How can a small helical protein grip a surface that mixes charged arginines with aromatic rings, aliphatic side chains and a proline-rich loop? That is the problem posed by this site on cytochrome c oxidase assembly factor 6 from Mucoromycotina.

The target sequence: MTTPVTDKPPTREERKKCWKLRDEYFACLDQLTILDPAIVEKQPERAASCLDKKKHYEDACMASWVCIVISMHMVEYFNKRRVLDERQKQYLKLSEQQSGKK

The starting minibinder, of 85 residues: PSDKEIISKLKAIKIEAMSLLAEAKRMSKSEADAFEKKMNNLTIRFMRTHKQISPYNTNLEIKRLVKRIAELIFESLEILDKLLQ

This is the structural model for those sequences.
Amino acid sequence: MTTPVTDKPPTREERKKCWKLRDEYFACLDQLTILDPAIVEKQPERAASCLDKKKHYEDACMASWVCIVISMHMVEYFNKRRVLDERQKQYLKLSEQQSGKK
Amino acid sequence: PSDKEIISKLKAIKIEAMSLLAEAKRMSKSEADAFEKKMNNLTIRFMRTHKQISPYNTNLEIKRLVKRIAELIFESLEILDKLLQ
């Protein structure tokens, strides 16, 4: 039974579910060597074994009707953060291999 | 309310959200319940202010502020929940 739409922030349990399912989805993508979740949006067949986890992640982080706008930003933020964190690591590694920047 | 009034409210909320993020990064487990109450109060203010924005509003400053406040809230709550793990 779902709770009616209210103007209340998500509970600790709702947040924990979102974090857990996010981590499970990203771990699934790690196993497929897929860094950027945007690839799954464009070509879902490349991550077929992770699509259930993707749905559970998105549903859990977007479930609060109170936070529809907030929840839309939540999934987008985490997807982008994953890519930016990895690209920063790669740029640092490349910078160490090269004598200068252009 | 006018866009100017909404932007003023969102800027105040953003300032508090930034302060709470800094607090989240340094707080201990003993402070977590009080911090969560502050976060819930901020989130309620944010949602109430957001409801005053017309669904047809196209103001880019408002959209930018809404996105930034949401991101600050998510990061702070994730820190809290990881601390309480």

All structures and outcomes here are computed predictions, and none is a measurement. Each variant is built on the template, the best design so far, and compared with it. Swapped residues are the binder's, and the partners they touch are the target's.

Problem: A variant has proline in place of Glu36, methionine in place of Ile44, and lysine in place of both Glu71 and Phe74. Glu36 forms salt bridges with Arg12 and Arg15, Ile44 touches Pro9, Glu71 touches Tyr77, and Phe74 nestles among Ile70, His73, Met74 and Tyr77. How would you characterise the effect?

Solution: Very unfavourable, by prediction. No reliable complex emerges. Proline may disturb helix 2, and lysine probably suits the nonpolar patch poorly, but the swaps cannot be judged separately.

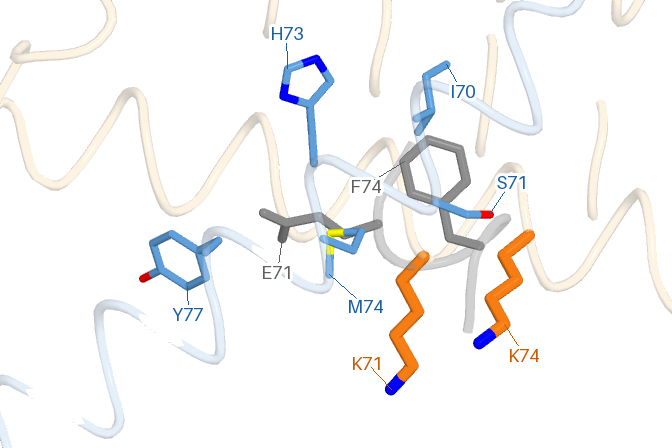
Lysine in place of Phe74 and Glu71, near target His73 and Tyr77, with old side chains gray, new ones orange and target residues blue. In every panel, a dashed line is a polar contact in that particular model; only those that persist from model to model count as bonds in the text.

Problem: Met47, on helix 2, touches Asp7, while Ile69, on helix 3, has no steady partner. Which way does affinity move with leucine in place of Met47 and threonine in place of Ile69?

Solution: Upward, in the model, and this becomes the template. Leu47 touches Trp65 as well as Asp7, while Thr69 has no lasting contact. The added nonpolar packing is a plausible cause, though neither swap is tested alone.

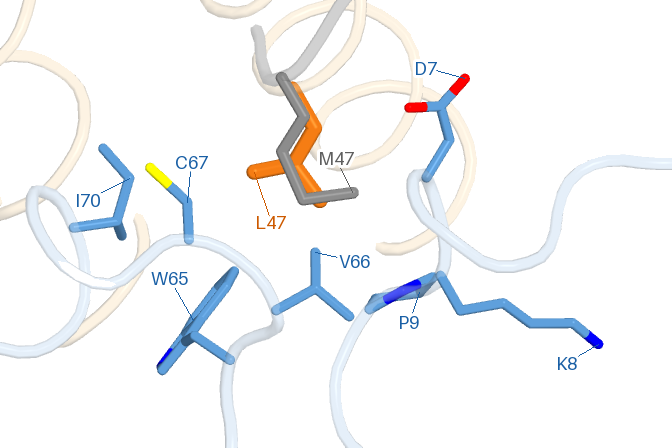
Leucine in place of Met47, near target Asp7 and Trp65.

Problem: Arg48, on helix 2, makes no steady contact. Does lysine in its place reduce affinity?

Solution: No, predicted affinity stays about level, and the template keeps arginine. Lysine preserves the charge and likewise finds no partner, which probably explains it.

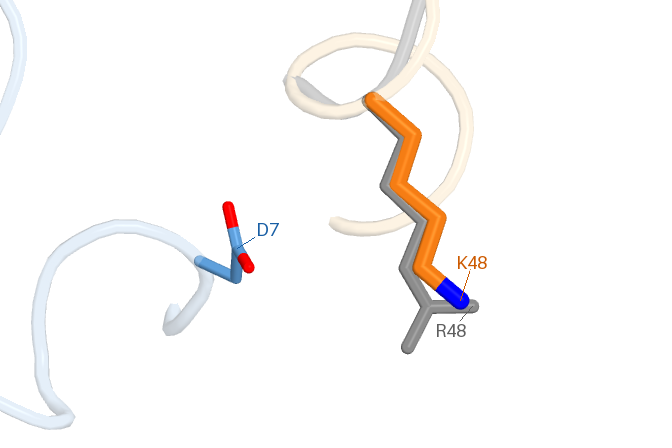
Lysine in place of Arg48, with target Asp7.

Problem: Take alanine in place of Glu36, methionine in place of Phe74, phenylalanine in place of Leu80 and glutamate in place of Asp81. Glu36 pairs with Arg12 and Arg15, the patch around Phe74 now includes Trp65, Leu80 grazes Arg15, and Asp81 pairs with Arg15 and hydrogen-bonds to Trp19. Does this cost any binding?

Solution: Yes, a great deal of predicted binding. The binder cannot be placed with confidence, perhaps because a charge pair and a central ring go together.

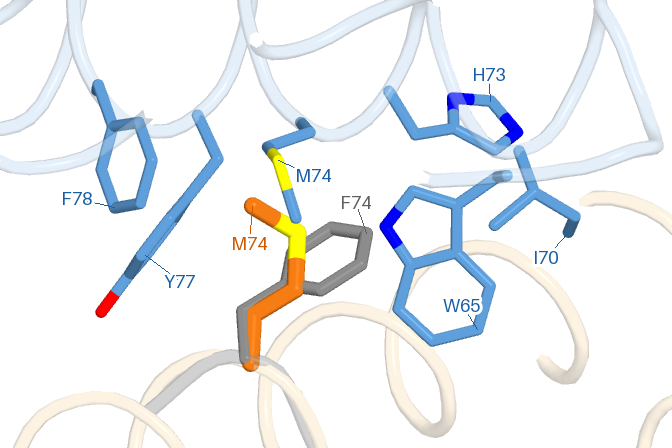
Methionine in place of Phe74, overlaid on the template's pose, near target Trp65, Ile70 and Tyr77.

Problem: On helix 3, Lys67 touches His73 and pairs with Glu76, close to the like-charged Lys80, while Phe74 fills its patch. Does isoleucine in place of Lys67, with tyrosine in place of Phe74, help or hurt?

Solution: It hurts modelled binding. Ile67 keeps His73 but loses the salt bridge. Tyr74 hydrogen-bonds to the backbone of Ile70 but gives up His73 and Tyr77. Either loss could be responsible.

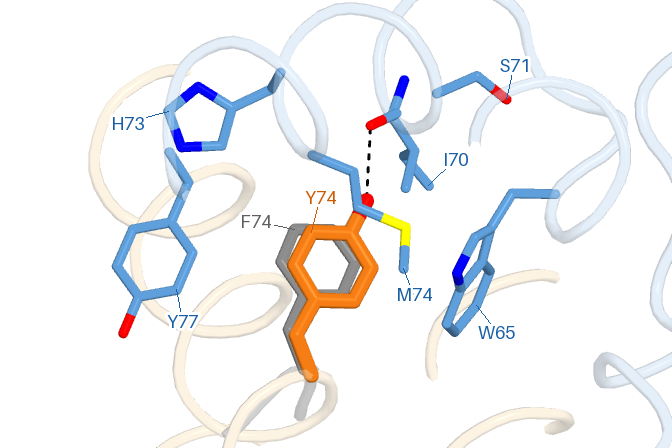
Tyrosine in place of Phe74, near target Ile70, His73 and Tyr77.

Problem: Val66, on helix 3, only brushes Ile70 and His73. Can you tell whether histidine in its place compromises binding?

Solution: It does, in the prediction. His66 hydrogen-bonds to His73, and packing grows elsewhere, so the contacts do not explain the decline.

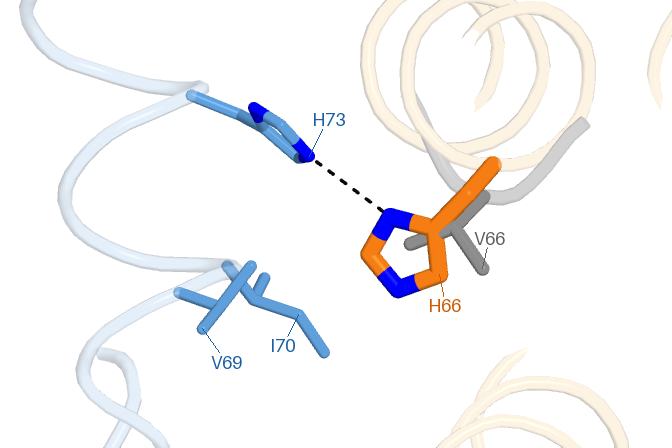
Histidine in place of Val66, near target Ile70 and His73.

Problem: Glu36 pairs with Arg12 and Arg15, and Leu47 rests against Asp7 and Trp65. What is the effect of tryptophan in place of Glu36 and asparagine in place of Leu47?

Solution: Predicted binding suffers badly. The binder shifts, Trp36 lies against Pro9, and Asn47 scarcely reaches the target. The missing salt bridges and lost packing on Trp65 may both contribute.

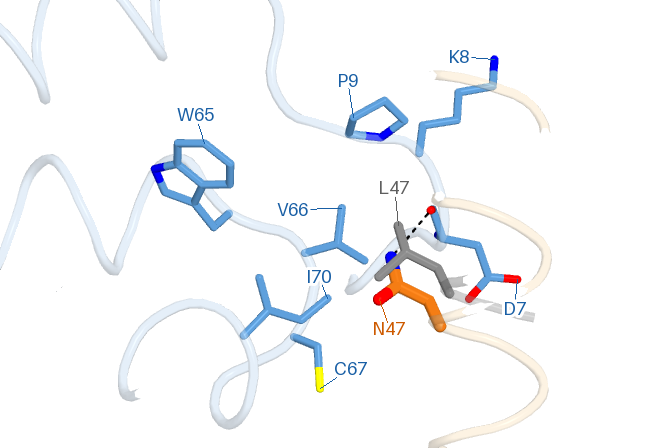
Asparagine in place of Leu47, near target Asp7 and Trp65.

Problem: Consider glutamine in place of Asp33, aspartate in place of Glu36, asparagine in place of Lys67 and phenylalanine in place of Asp81. The old residues form salt bridges: Asp33 with Arg12, Glu36 with Arg12 and Arg15, Lys67 with Glu76, and Asp81 with Arg15. Where does affinity go?

Solution: Far downward, as computed, with no dependable docking. Removing or shortening so many charged side chains probably leaves the target's charges poorly matched.

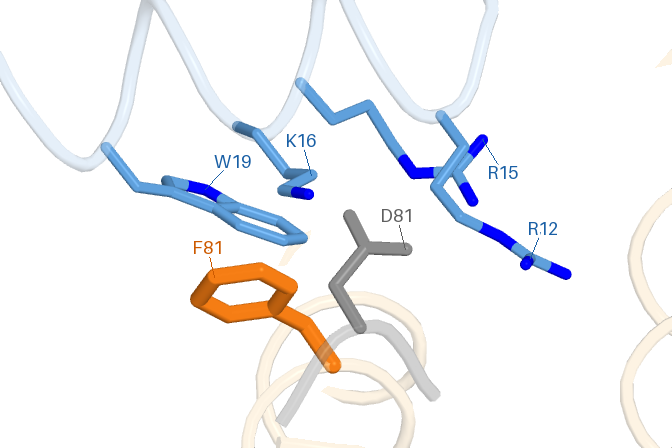
Phenylalanine in place of Asp81, near target Arg15 and Trp19.

Problem: His50, on helix 2, leans on Ile70. Does phenylalanine in its place reduce affinity?

Solution: Yes, predicted affinity falls. Phe50 touches Cys67 and Val69 as well as Ile70, so the contacts offer no clear reason.

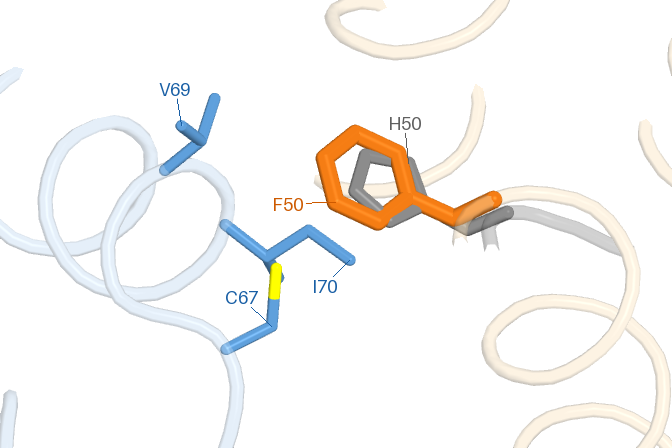
Phenylalanine in place of His50, near target Cys67, Val69 and Ile70.

Problem: Thr43, on helix 2, sits against Pro9 and Trp65. Does isoleucine in its place cost anything?

Solution: No, it gains predicted binding and joins the template. Ile43 keeps both partners, and the binder's His50 picks up Val69. Isoleucine is branched like threonine but wholly nonpolar, which probably suits the proline and tryptophan rings better than a hydroxyl does.

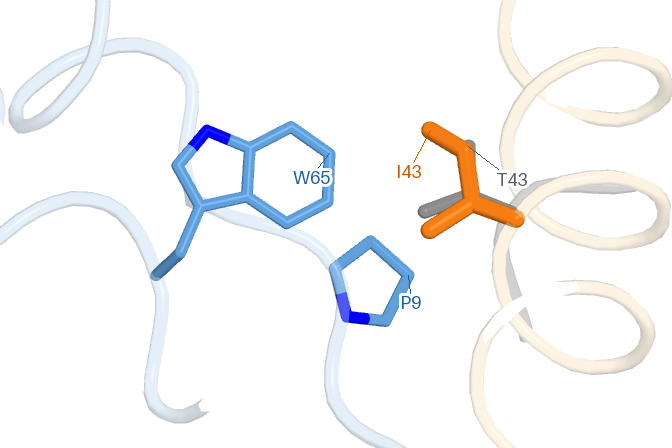
Isoleucine in place of Thr43, near target Pro9 and Trp65.

Problem: On helix 3, Leu77 touches Arg15 and Trp65, while Glu78 touches Trp19 and pairs with Arg22 and Arg81. Does threonine in place of Leu77, with isoleucine in place of Glu78, help or hurt?

Solution: It hurts greatly in the model. Thr77 touches Arg15 and Trp19, and Ile78 touches Trp19 and Phe78. This packing apparently cannot replace the salt bridges and the hold on Trp65, which the binder's Leu47 also loses.

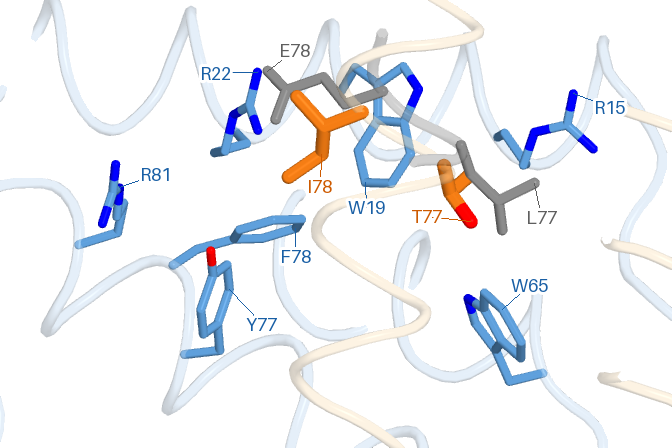
Isoleucine in place of Glu78 and threonine in place of Leu77, near target Trp19, Arg22 and Arg81.

Problem: Take threonine in place of Ile44, arginine in place of Lys51, asparagine in place of Tyr56 and serine in place of Ala70. Ile44 touches Pro9 and Lys51 hydrogen-bonds to Thr6, while Ala70 and the loop residue Tyr56 lack steady partners. Is binding compromised?

Solution: No, it is predicted to strengthen, and all four swaps enter the template. Thr44 hydrogen-bonds to the backbone of Asp7, Arg51 keeps Thr6 and pairs with Asp7, Ser70 meets His73, and Asn56 stays free. A better polar grip on the target's loop may be the reason, though no single swap can take the credit.

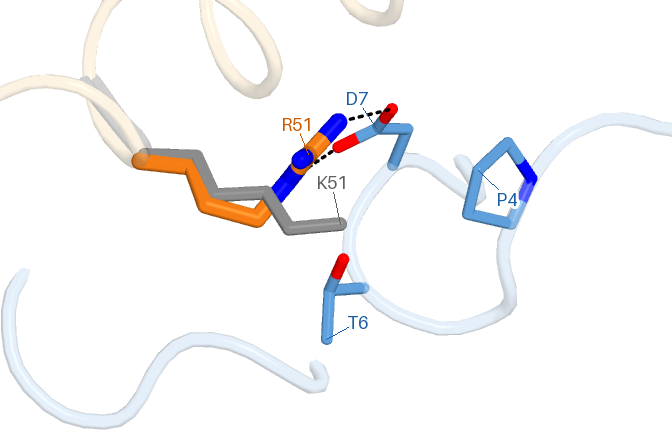
Arginine in place of Lys51, near target Thr6 and Asp7.

Problem: A variant has asparagine in place of Leu47, glutamate in place of Lys67, glutamine in place of Leu77 and leucine in place of Gln85. Both old leucines touch Trp65, Lys67 pairs with Glu76, and Gln85 grazes Lys16. How would you describe the effect?

Solution: Strongly unfavourable for predicted binding. Asn47 leaves Trp65 and bonds to the backbone of Asp7, while the binder's Thr44 loses its bond there. Glu67 pairs with Lys80 instead, and Gln77 and Leu85 keep the old contacts. Making the surroundings of Trp65 polar is a plausible cost.

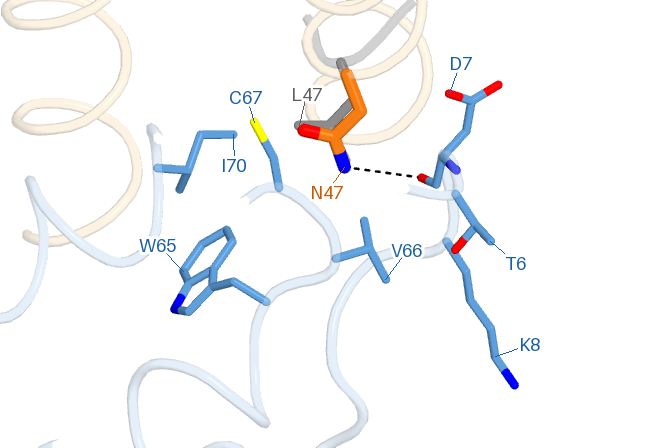
Asparagine in place of Leu47, near target Thr6, Asp7 and Trp65.

Problem: Now try methionine in place of Leu47, lysine in place of Arg51, threonine in place of Val66 and alanine in place of Ser70. Leu47 touches Asp7 and Trp65, Arg51 holds Thr6 and Asp7, and His73 is brushed by Val66 and met by Ser70. Which way does affinity move?

Solution: Sharply downward, by prediction. Met47 trades Trp65 for the target's Val66, Lys51 keeps Asp7 but trades Thr6 for Pro4, and neither Thr66 nor Ala70 holds His73. Several losses probably add up.

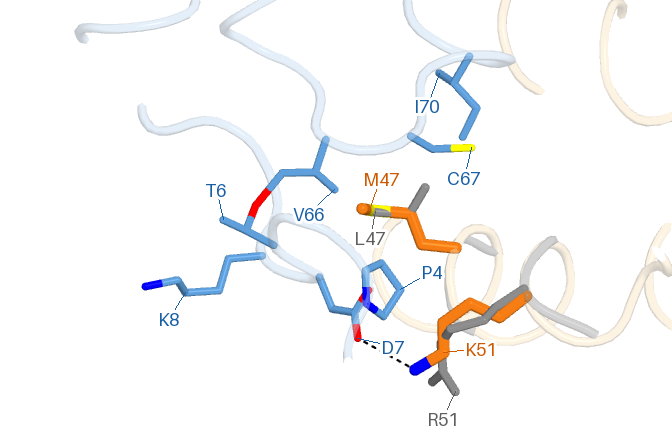
Methionine in place of Leu47 and lysine in place of Arg51, near target Pro4, Asp7 and Val66.

Problem: Glu78 lies against Trp19 and pairs with Arg22 and Arg81. Does tryptophan in its place reduce affinity?

Solution: Yes, computed affinity drops steeply. Trp78 only skims those partners, and new bonds from the binder's Glu75 to Tyr77 and Arg81 do not compensate. This lone swap suggests that the arginines need an acid here.

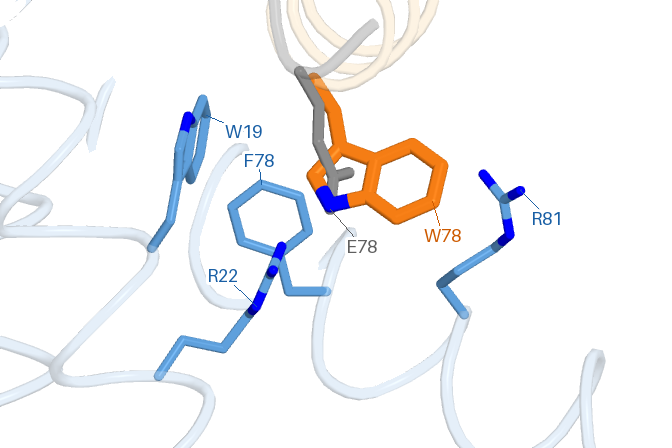
Tryptophan in place of Glu78, near target Trp19, Arg22 and Arg81.

Problem: Arg51 hydrogen-bonds to Thr6 and pairs with Asp7. Does tyrosine in its place cost us anything?

Solution: Yes, modelled binding weakens. Tyr51 merely rests on Thr6, so the lost salt bridge and hydrogen bond are the likely cause.

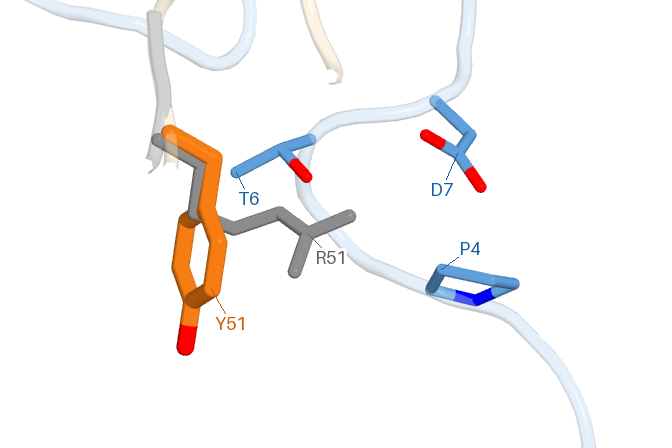
Tyrosine in place of Arg51, near target Thr6 and Asp7.

The best design carries Ile43, Thr44, Leu47, Arg51, Asn56, Thr69 and Ser70. It is predicted to bind far better than the start, with a confidently modelled interface.

Its sequence: PSDKEIISKLKAIKIEAMSLLAEAKRMSKSEADAFEKKMNNLITRFLRTHRQISPNNTNLEIKRLVKRTSELIFESLEILDKLLQ

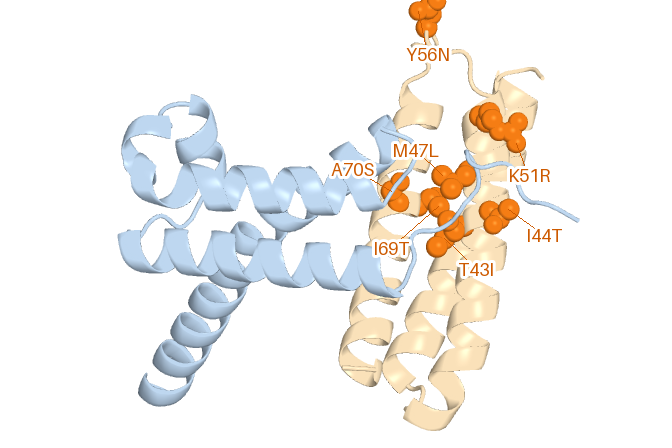
The whole final complex, with the target pale blue, the binder pale orange and side chains that differ from the start as orange spheres.

The predictions favour acids facing the target's arginines. The clearest case is the binder's Glu78, opposite Arg22 and Arg81. Its Asp33, Glu36 and Asp81 serve Arg12 and Arg15, though they change only in combined swaps. Around the target's Trp65, the predictions favour nonpolar side chains: Ile43 on direct evidence, and Leu47, Phe74 and Leu77 by inference. At the target's Thr6 and Asp7, they favour polar partners, namely Arg51 and possibly Thr44.

They disfavour stripping away those charges, putting polar groups in the nonpolar cluster, and placing phenylalanine at binder position 50 or histidine at 66, where added contacts come with weaker predicted binding.